Designing a nanobody against a bacterial CAP domain

The surface this nanobody covered, on a CAP domain-containing protein from Pseudomonadota, was made of a short strand, neighbouring helices and several loops, with aromatic side chains interspersed among charged ones. The structures and binding effects described here may be plausible, but all were computed and none was measured.

Target sequence: MSANVSWVLLLLVGALLQPAQADLPATSRPTAIEQRVLELVNEARSRGQRCGREHFPAADPLSLARPLRSAADAHARDMARRSYFEHRAMDGSQPKDRVLRAGYRPRLTGENIAFGPESAEEVVAGWLESPGHCANLMDQRFIDMGVAVALGRQRGHFYWVQVLGAPLR

Starting nanobody: QVQLQESGGGLVEAGGSLRLSCLGSGLTSSLLRMGWFRQAPGKEREFVASIFTSTGDTNYADSVKGRFTISRDNAKNTVYLQMSSLKPEDTAVYYCAGARRYEPQVWGQGTQVTVSS

The predicted pose of the binder on its target:
């Protein structure tokens, strides 16, 4: 009787004993929500948009930048923890200050915030319907983005922060 | 546009009571949450209390729980902060705030509360 526990299984055991190489910590990876927001924003950027009275031509797709997500996350959490809703944080920092603090060297910075939307679809639709936020989304000069959402003190209190950037070369 | 106007501030002795009012005008239907913040000299502005306009759900800072009560009169677009058992530490400028969905929140101009020992 041939042993069907094959030496191939010993080779597979050897492969299974290799340590799994984690390229990034779980916290450094884009969330499913951030990836979905990016997809929706880039879908909108792939077409011309009307932002209030102004027409914006199609723009190149944005890329995710981890420092921009970190800046977005810090601000979203601060607004949620302290129950406020502003671009200027309680420490006096503006979007550019937070982006620099997170290690991104911007030529340009933009920020969109929202309070209440419960999904990526809802928040992006709402930003597109707001002329100022829509103009930020459609600005051809931006190269990178990050986005975060934080839960407020009560159920249904979501704080969204999108940070847009163009890097200094 | 939405405007908020506070009233009811003043000087009160420790252990006393005071009621603040915040009258909303303009597009007040856009307000998802109304609330109160305060700022003492040399300190950061801090959250005091809030009320959800749709559900009436309330939230309080730990420092004011059991002493302060937030309420809303929907028919008058007015939010109240009933303050009792006041302490010198409650001395601050009190700001009414209204959270909107996509725009930075609206602030009143503030009303001074001074609690004497």
């Amino acid at each position: 009787m041939s042993a069907n526990v094959s030496w191939v299984l010993l080779l597979l055991v050897g492969a299974l004993l290799q340590p799994a190489q984690a390229d990034l910590p779980a916290t450094s990876r884009p969330t499913a929500i951030e990836q979905r927001v990016l997809e929706l924003v880039n879908e909108a950027r792939s077409r011309g948009q009307r932002c209030g009275r102004e027409h914006f031509p199609a723009a190149d797709p944005l890329s995710l930048a981890r420092p921009l997500r970190s800046a977005a996350d810090a601000h979203a959490r601060d607004m949620a923890r302290r129950s406020y809703f502003e671009h200027r944080a309680m420490d006096g920092s503006q979007p550019k200050d937070r982006v620099l603090r997170a290690g991104y060297r911007p030529r340009l910075t933009g920020e969109n915030i929202a309070f209440g939307p419960e999904s990526a679809e809802e928040v992006v639709a709402g930003w597109l319907e707001s002329p100022g936020h829509c103009a930020n989304l459609m600005d051809q000069r931006f190269i990178d983005m990050g986005v975060a959402v934080a839960l407020g003190r009560q159920r249904g209190h979501f704080y969204w922060v999108q940070v847009l950037g163009a890097p200094l070369r | 546009q939405v405007q908020l106007q506070e009233s009811g501030g003043g000087l009160v002795e420790a252990g006393g009571s005071l009621r603040l009012s915040c009258l909303g005008s303009g597009l007040t239907s856009s307000l998802l949450r109304m609330g109160w913040f305060r700022q003492a000299p040399g300190k950061e502005r801090e959250f005091v209390a809030s009320i959800f306009t749709s559900t009436g759900d309330t939230n309080y800072a730990d420092s004011v729980k059991g002493r302060f009560t937030i309420s809303r009169d929907n028919a008058k677009n007015t939010v109240y902060l009933q303050m009792s058992s006041l302490k010198p530490e409650d001395t601050a400028v009190y700001y009414c705030a209204g959270a909107r969905r996509y725009e930075p929140q609206v602030w009143g101009q503030g009303t001074q509360v001074t609690v004497s020992s």

Residues are numbered sequentially along each chain, without an antibody numbering scheme. Each step mutated the incumbent, the best design so far, and was compared with it.

Step 1 was N59H+R101L. Binder Asn59, in CDR2, rested against target Arg153, while Arg101, in CDR3, formed a salt bridge with target Glu122 and a backbone hydrogen bond with target Phe115. In this binder, the pair sharply reduced predicted binding. No reliable pose emerged. Leucine cannot form the salt bridge, though either mutation could have been responsible.

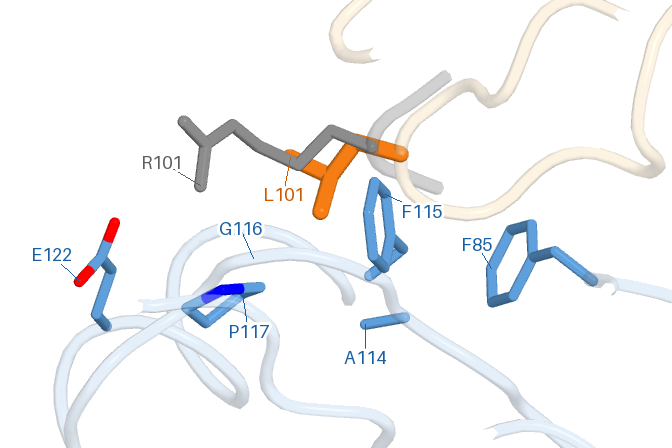
R101L overlaid on the earlier pose near target Phe115 and Glu122, with the old side chain gray, the new one orange and target residues blue. Dashes in these pictures mark polar contacts in a single prediction; the description keeps to bonds found in a majority of the models.

Step 2, R100E+E103W, changed CDR3 residues that only grazed the target, Arg100 at Phe85 and Phe115, and Glu103 at Phe85, Ser130 and His133. All told, the variant was predicted to bind far more weakly. Its placement was uncertain, and such faint original contacts do not explain the loss.

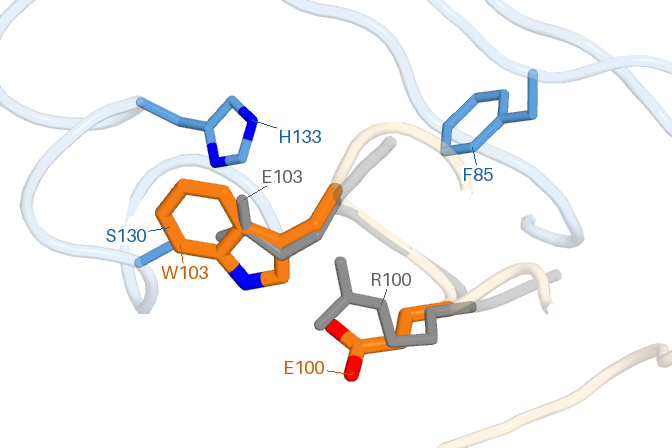
R100E+E103W near target Phe85, Ser130 and His133.

Step 3, F52S, replaced a CDR2 ring lying against target Phe115, Gln154 and His157. The variant was expected to associate much less readily than the incumbent. It had no dependable pose, probably because serine is too small and polar to cover that patch.

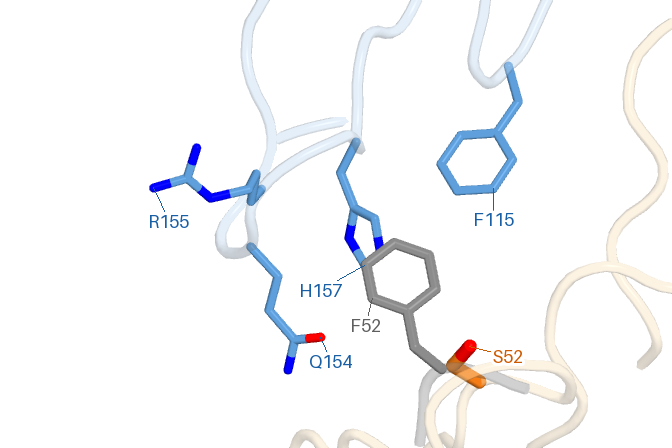
F52S near target Phe115, Gln154 and His157.

Let's talk about step 4, Y102F+E103R. Beside the peripheral Glu103, binder Tyr102 nestled against target Ala114, Pro117, Gly126 and Trp127, its backbone hydrogen-bonded to His133. The pair badly hurt predicted binding. With no trustworthy pose, the lost hydroxyl and the reversed charge could not be told apart as causes.

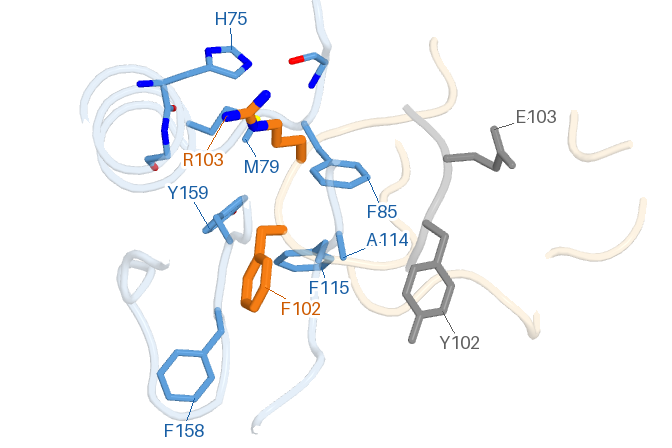
Y102F+E103R overlaid on the earlier pose near target Phe85, Ala114 and Phe115.

Step 5 was R101N, at the binder's partner for target Glu122. Introducing it decreased predicted affinity. Asn101 kept the backbone pairing with target Phe115 and added a hydrogen bond to that backbone, but the salt bridge was gone. A short neutral amide apparently could not replace a long positive side chain.

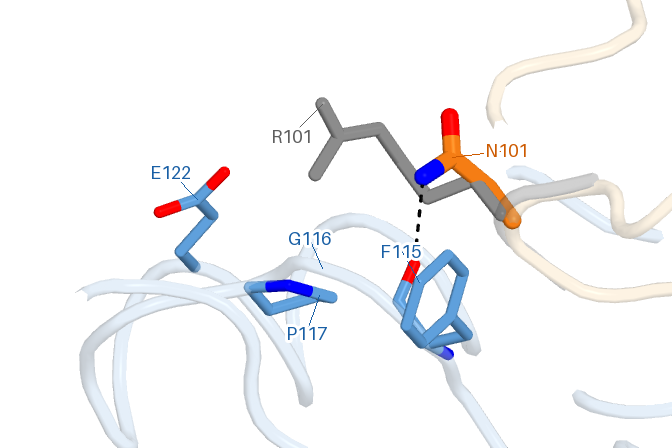
R101N near target Phe115 and Glu122.

Step 6 was R33F, in CDR1, where binder Arg33 lay against target Phe115 and hydrogen-bonded to Tyr159 and the Ser83 backbone. The computed outcome, relative to the incumbent, was a loss. The pose was unresolved, and a rigid ring may have fitted poorly where a flexible chain had been.

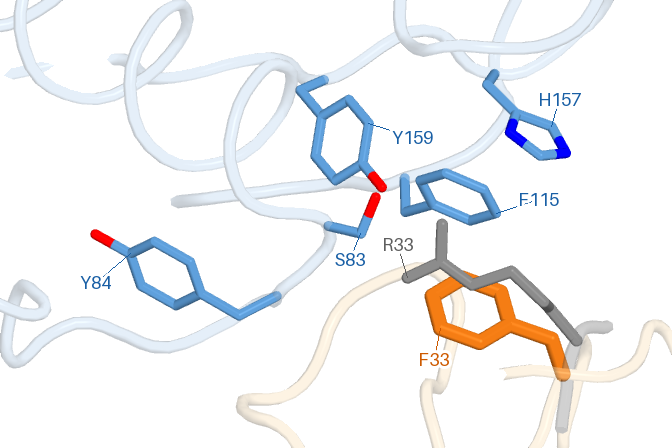
R33F near target Ser83, Phe115 and Tyr159.

Step 7, R101P+Y102R, replaced both the binder's salt-bridging arginine and the ring against target Trp127. In this binder, the pair greatly reduced predicted binding. No credible pose remained. Proline lacks a backbone NH and arginine brings charge to a largely nonpolar site, so either could have done harm.

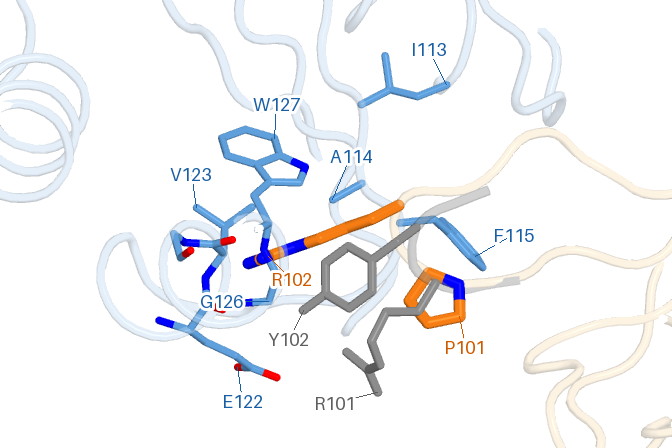
R101P+Y102R overlaid on the earlier pose near target Phe115, Glu122 and Trp127.

Step 8 was Q105V. This CDR3 glutamine lay along target Tyr84 and Phe85, bonding to the Phe85 backbone through both its own backbone and its side chain. All told, the variant was predicted to bind much more weakly. It could not be placed confidently, perhaps because valine lacks the amide for that side-chain bond.

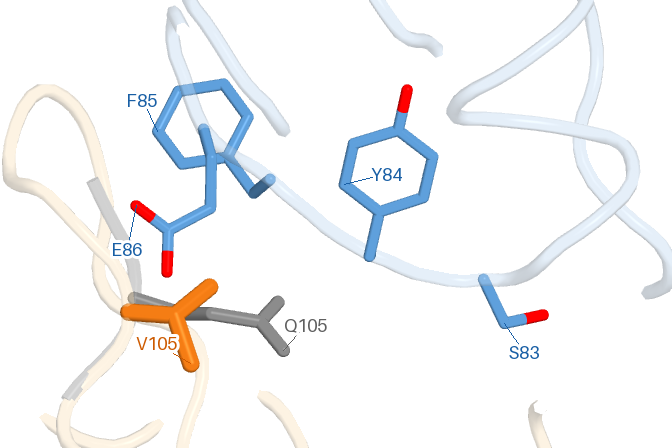
Q105V near target Tyr84 and Phe85.

Step 9, R33Y+Y102L, changed the binder arginine bonded to target Ser83 and Tyr159, along with the ring beside target Trp127. The variant was expected to associate far less readily. Again no firm pose emerged. A ring at 33 had already fared poorly, and leucine at 102 may have filled its site less well.

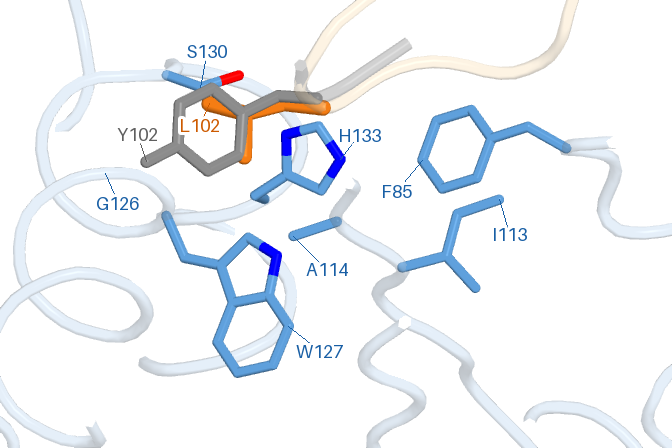
Y102L near target Ala114, Trp127 and His133.

Let's talk about step 10, Y102F alone, which removed the hydroxyl from the ring against target Ala114, Pro117, Gly126 and Trp127. It helped predicted binding and was carried forward. Phe102 kept all those contacts and the backbone bond to His133, so the contacts do not explain the gain, though the site may prefer a wholly nonpolar ring. The result pointed to E103R as the liability in step 4.

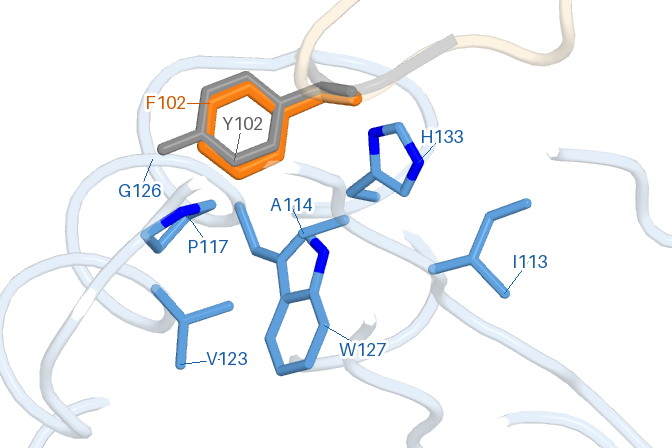
Y102F near target Ala114, Pro117 and Trp127.

Step 11, R33L+E103R, replaced the binder's hydrogen-bonding Arg33 and lightly touching Glu103. Introducing the pair decreased predicted affinity. Leu33 retained only target Phe115, and Arg103 merely brushed Phe85. Binder Asn59 also lost contact with target Gln154, and binder Pro104 with target Glu86. E103R was again suspect, but was not isolated here.

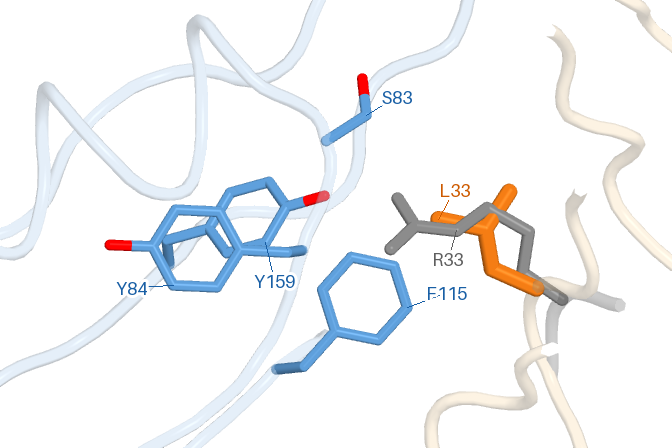
R33L near target Ser83, Phe115 and Tyr159.

Step 12 was F52Y+R101W. Binder Phe52 covered target Phe115, Gln154 and His157, while Arg101 now touched target Pro117 as well as bonding to Phe115 and Glu122. The computed outcome was a large loss. There was no reliable pose. Losing the charge at 101 was a plausible cause, though the added hydroxyl at 52 could have contributed.

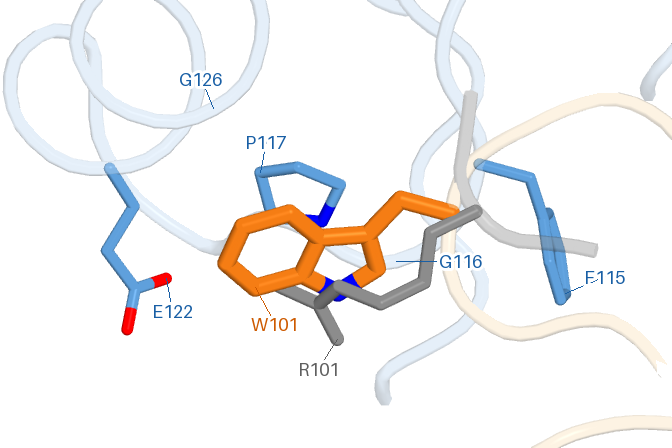
R101W near target Phe115, Pro117 and Glu122.

Step 13 was T58V+Q105W. The backbone of binder Thr58, in CDR2, bonded to target Gln154, and Gln105 bonded to target Phe85. In this binder, the pair strongly reduced predicted binding. Val58 made no lasting contact. Trp105 kept the backbone pairing and spread onto target Ser83, Phe115 and Tyr159, but lost the side-chain bond. Binder Arg33 gained target His157 but lost its Ser83 bond, and binder Phe37 left target Tyr84 and Met90. The broader packing seemingly did not repay these losses.

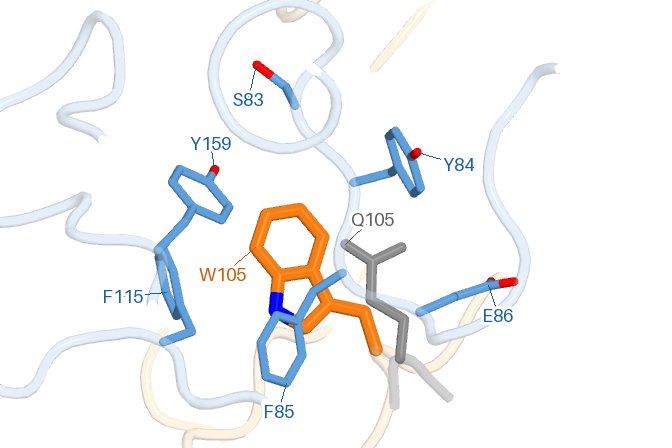
Q105W near target Tyr84, Phe85 and Tyr159.

Step 14, F52W, enlarged the binder ring on target Phe115, Gln154 and His157. All told, the variant was predicted to bind more weakly. Trp52 kept Phe115 and His157 but lost Gln154, suggesting that the larger ring sat less well.

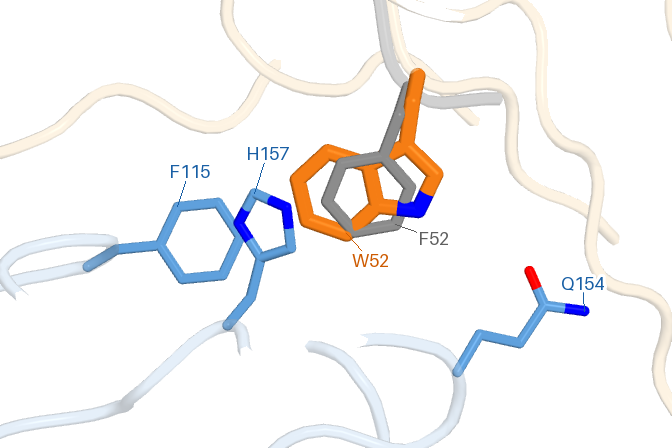
F52W near target Phe115, Gln154 and His157.

Step 15, F52W+A99T, combined that mutation with one in CDR3, where binder Ala99 touched target Phe115. The variant was expected to associate more readily than the incumbent, and it took over that role. Thr99 reached target Phe85 as well as Phe115, and Trp52 now hydrogen-bonded to His157. Only A99T distinguished this from step 14, so threonine made the difference in this background, perhaps by filling a gap and settling the indole.

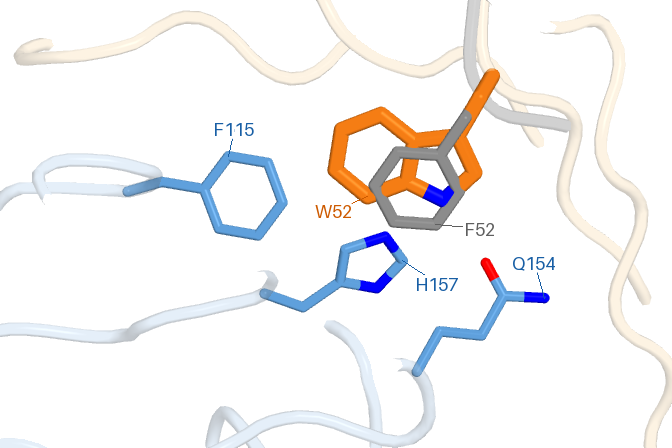
F52W beside target Phe115, Gln154 and His157.

Let's talk about step 16, N59D+Q105Y, at the binder residues touching target Arg153 and bonding to target Phe85. It severely hurt predicted binding. No convincing pose was found. Aspartate might seem suited to a nearby arginine, but its effect could not be separated from another loss of the amide at 105.

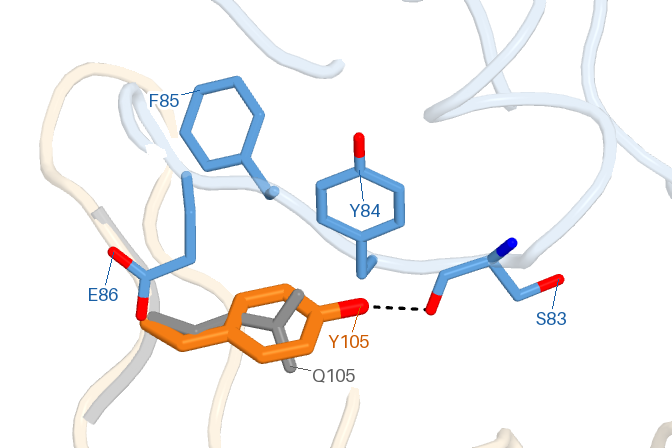
Q105Y near target Tyr84 and Phe85.

Step 17 was S30T+R33L, both in CDR1. Binder Ser30 had no steady contact, while Arg33 still touched target Phe115 and bonded to Ser83 and Tyr159. Introducing the pair increased predicted affinity, and both were kept. Thr30 also stayed clear of the target, and Leu33 traded the hydrogen bonds for packing against Phe115 and His157. Binder Phe47 gained target Arg153 and Trp52 gained Gly156, while Phe37 lost Tyr84 and Met90. Leucine may have suited its new neighbours, but both its partner mutation and the background differed from step 11, so the credit remained shared.

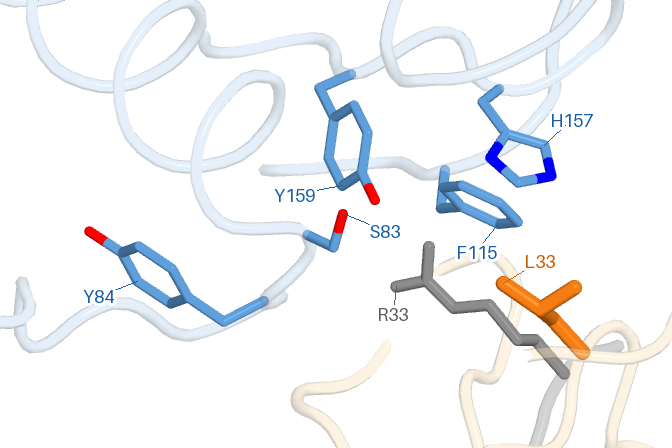
R33L near target Phe115, His157 and Tyr159.

Step 18 was T99W+R101W, replacing the binder threonine against target Phe85 and Phe115 and the arginine paired with target Glu122. The computed outcome was a heavy loss. Trp99 gave up Phe85, reached Ser83 and hydrogen-bonded to Tyr159. Trp101 kept the backbone pairing and lay against Gly116, Pro117 and Glu122 without a salt bridge. Crowding or the lost charge could have been to blame.

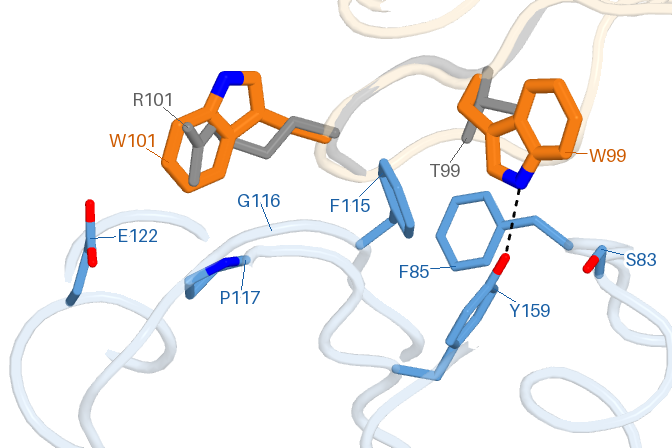
T99W+R101W near target Phe85, Phe115, Glu122 and Tyr159.

The best design came from step 17 and carried S30T+R33L+F52W+A99T+Y102F. It was predicted to bind far better than the start, with a confidently modelled interface.

Final nanobody: QVQLQESGGGLVEAGGSLRLSCLGSGLTSTLLLMGWFRQAPGKEREFVASIWTSTGDTNYADSVKGRFTISRDNAKNTVYLQMSSLKPEDTAVYYCAGTRRFEPQVWGQGTQVTVSS

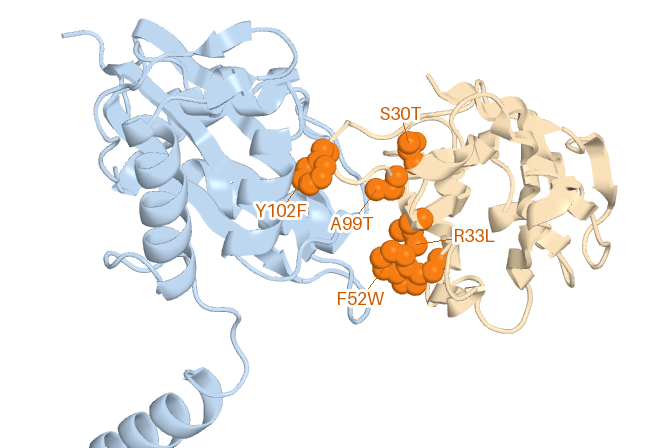
The final complex, with the target pale blue, the binder pale orange and side chains that differ from the start as orange spheres.

The predictions favored a binder that surrounded target Phe115 with Leu33, Trp52 and Thr99, and placed a nonpolar Phe102 against target Ala114, Pro117, Gly126 and Trp127. Trp52 succeeded only alongside Thr99, and Leu33 only with Thr30 in that later background. They also favored keeping Arg101 for target Glu122 and Gln105 for the target Phe85 backbone, since every variant replacing either fared worse. Around this core, and never varied, binder Glu44 paired with target Arg82, Phe37 and Phe47 covered target Ser83, and Pro104 and Trp107 met target Glu86.

The predictions disfavored serine at binder position 52, aromatic rings at 33 and, on evidence from paired mutations, arginine at 103. Extra bulk at 99, 101 or 105 brought new contacts but no predicted gain, whereas modest changes in packing that left Arg101 and Gln105 in place did best.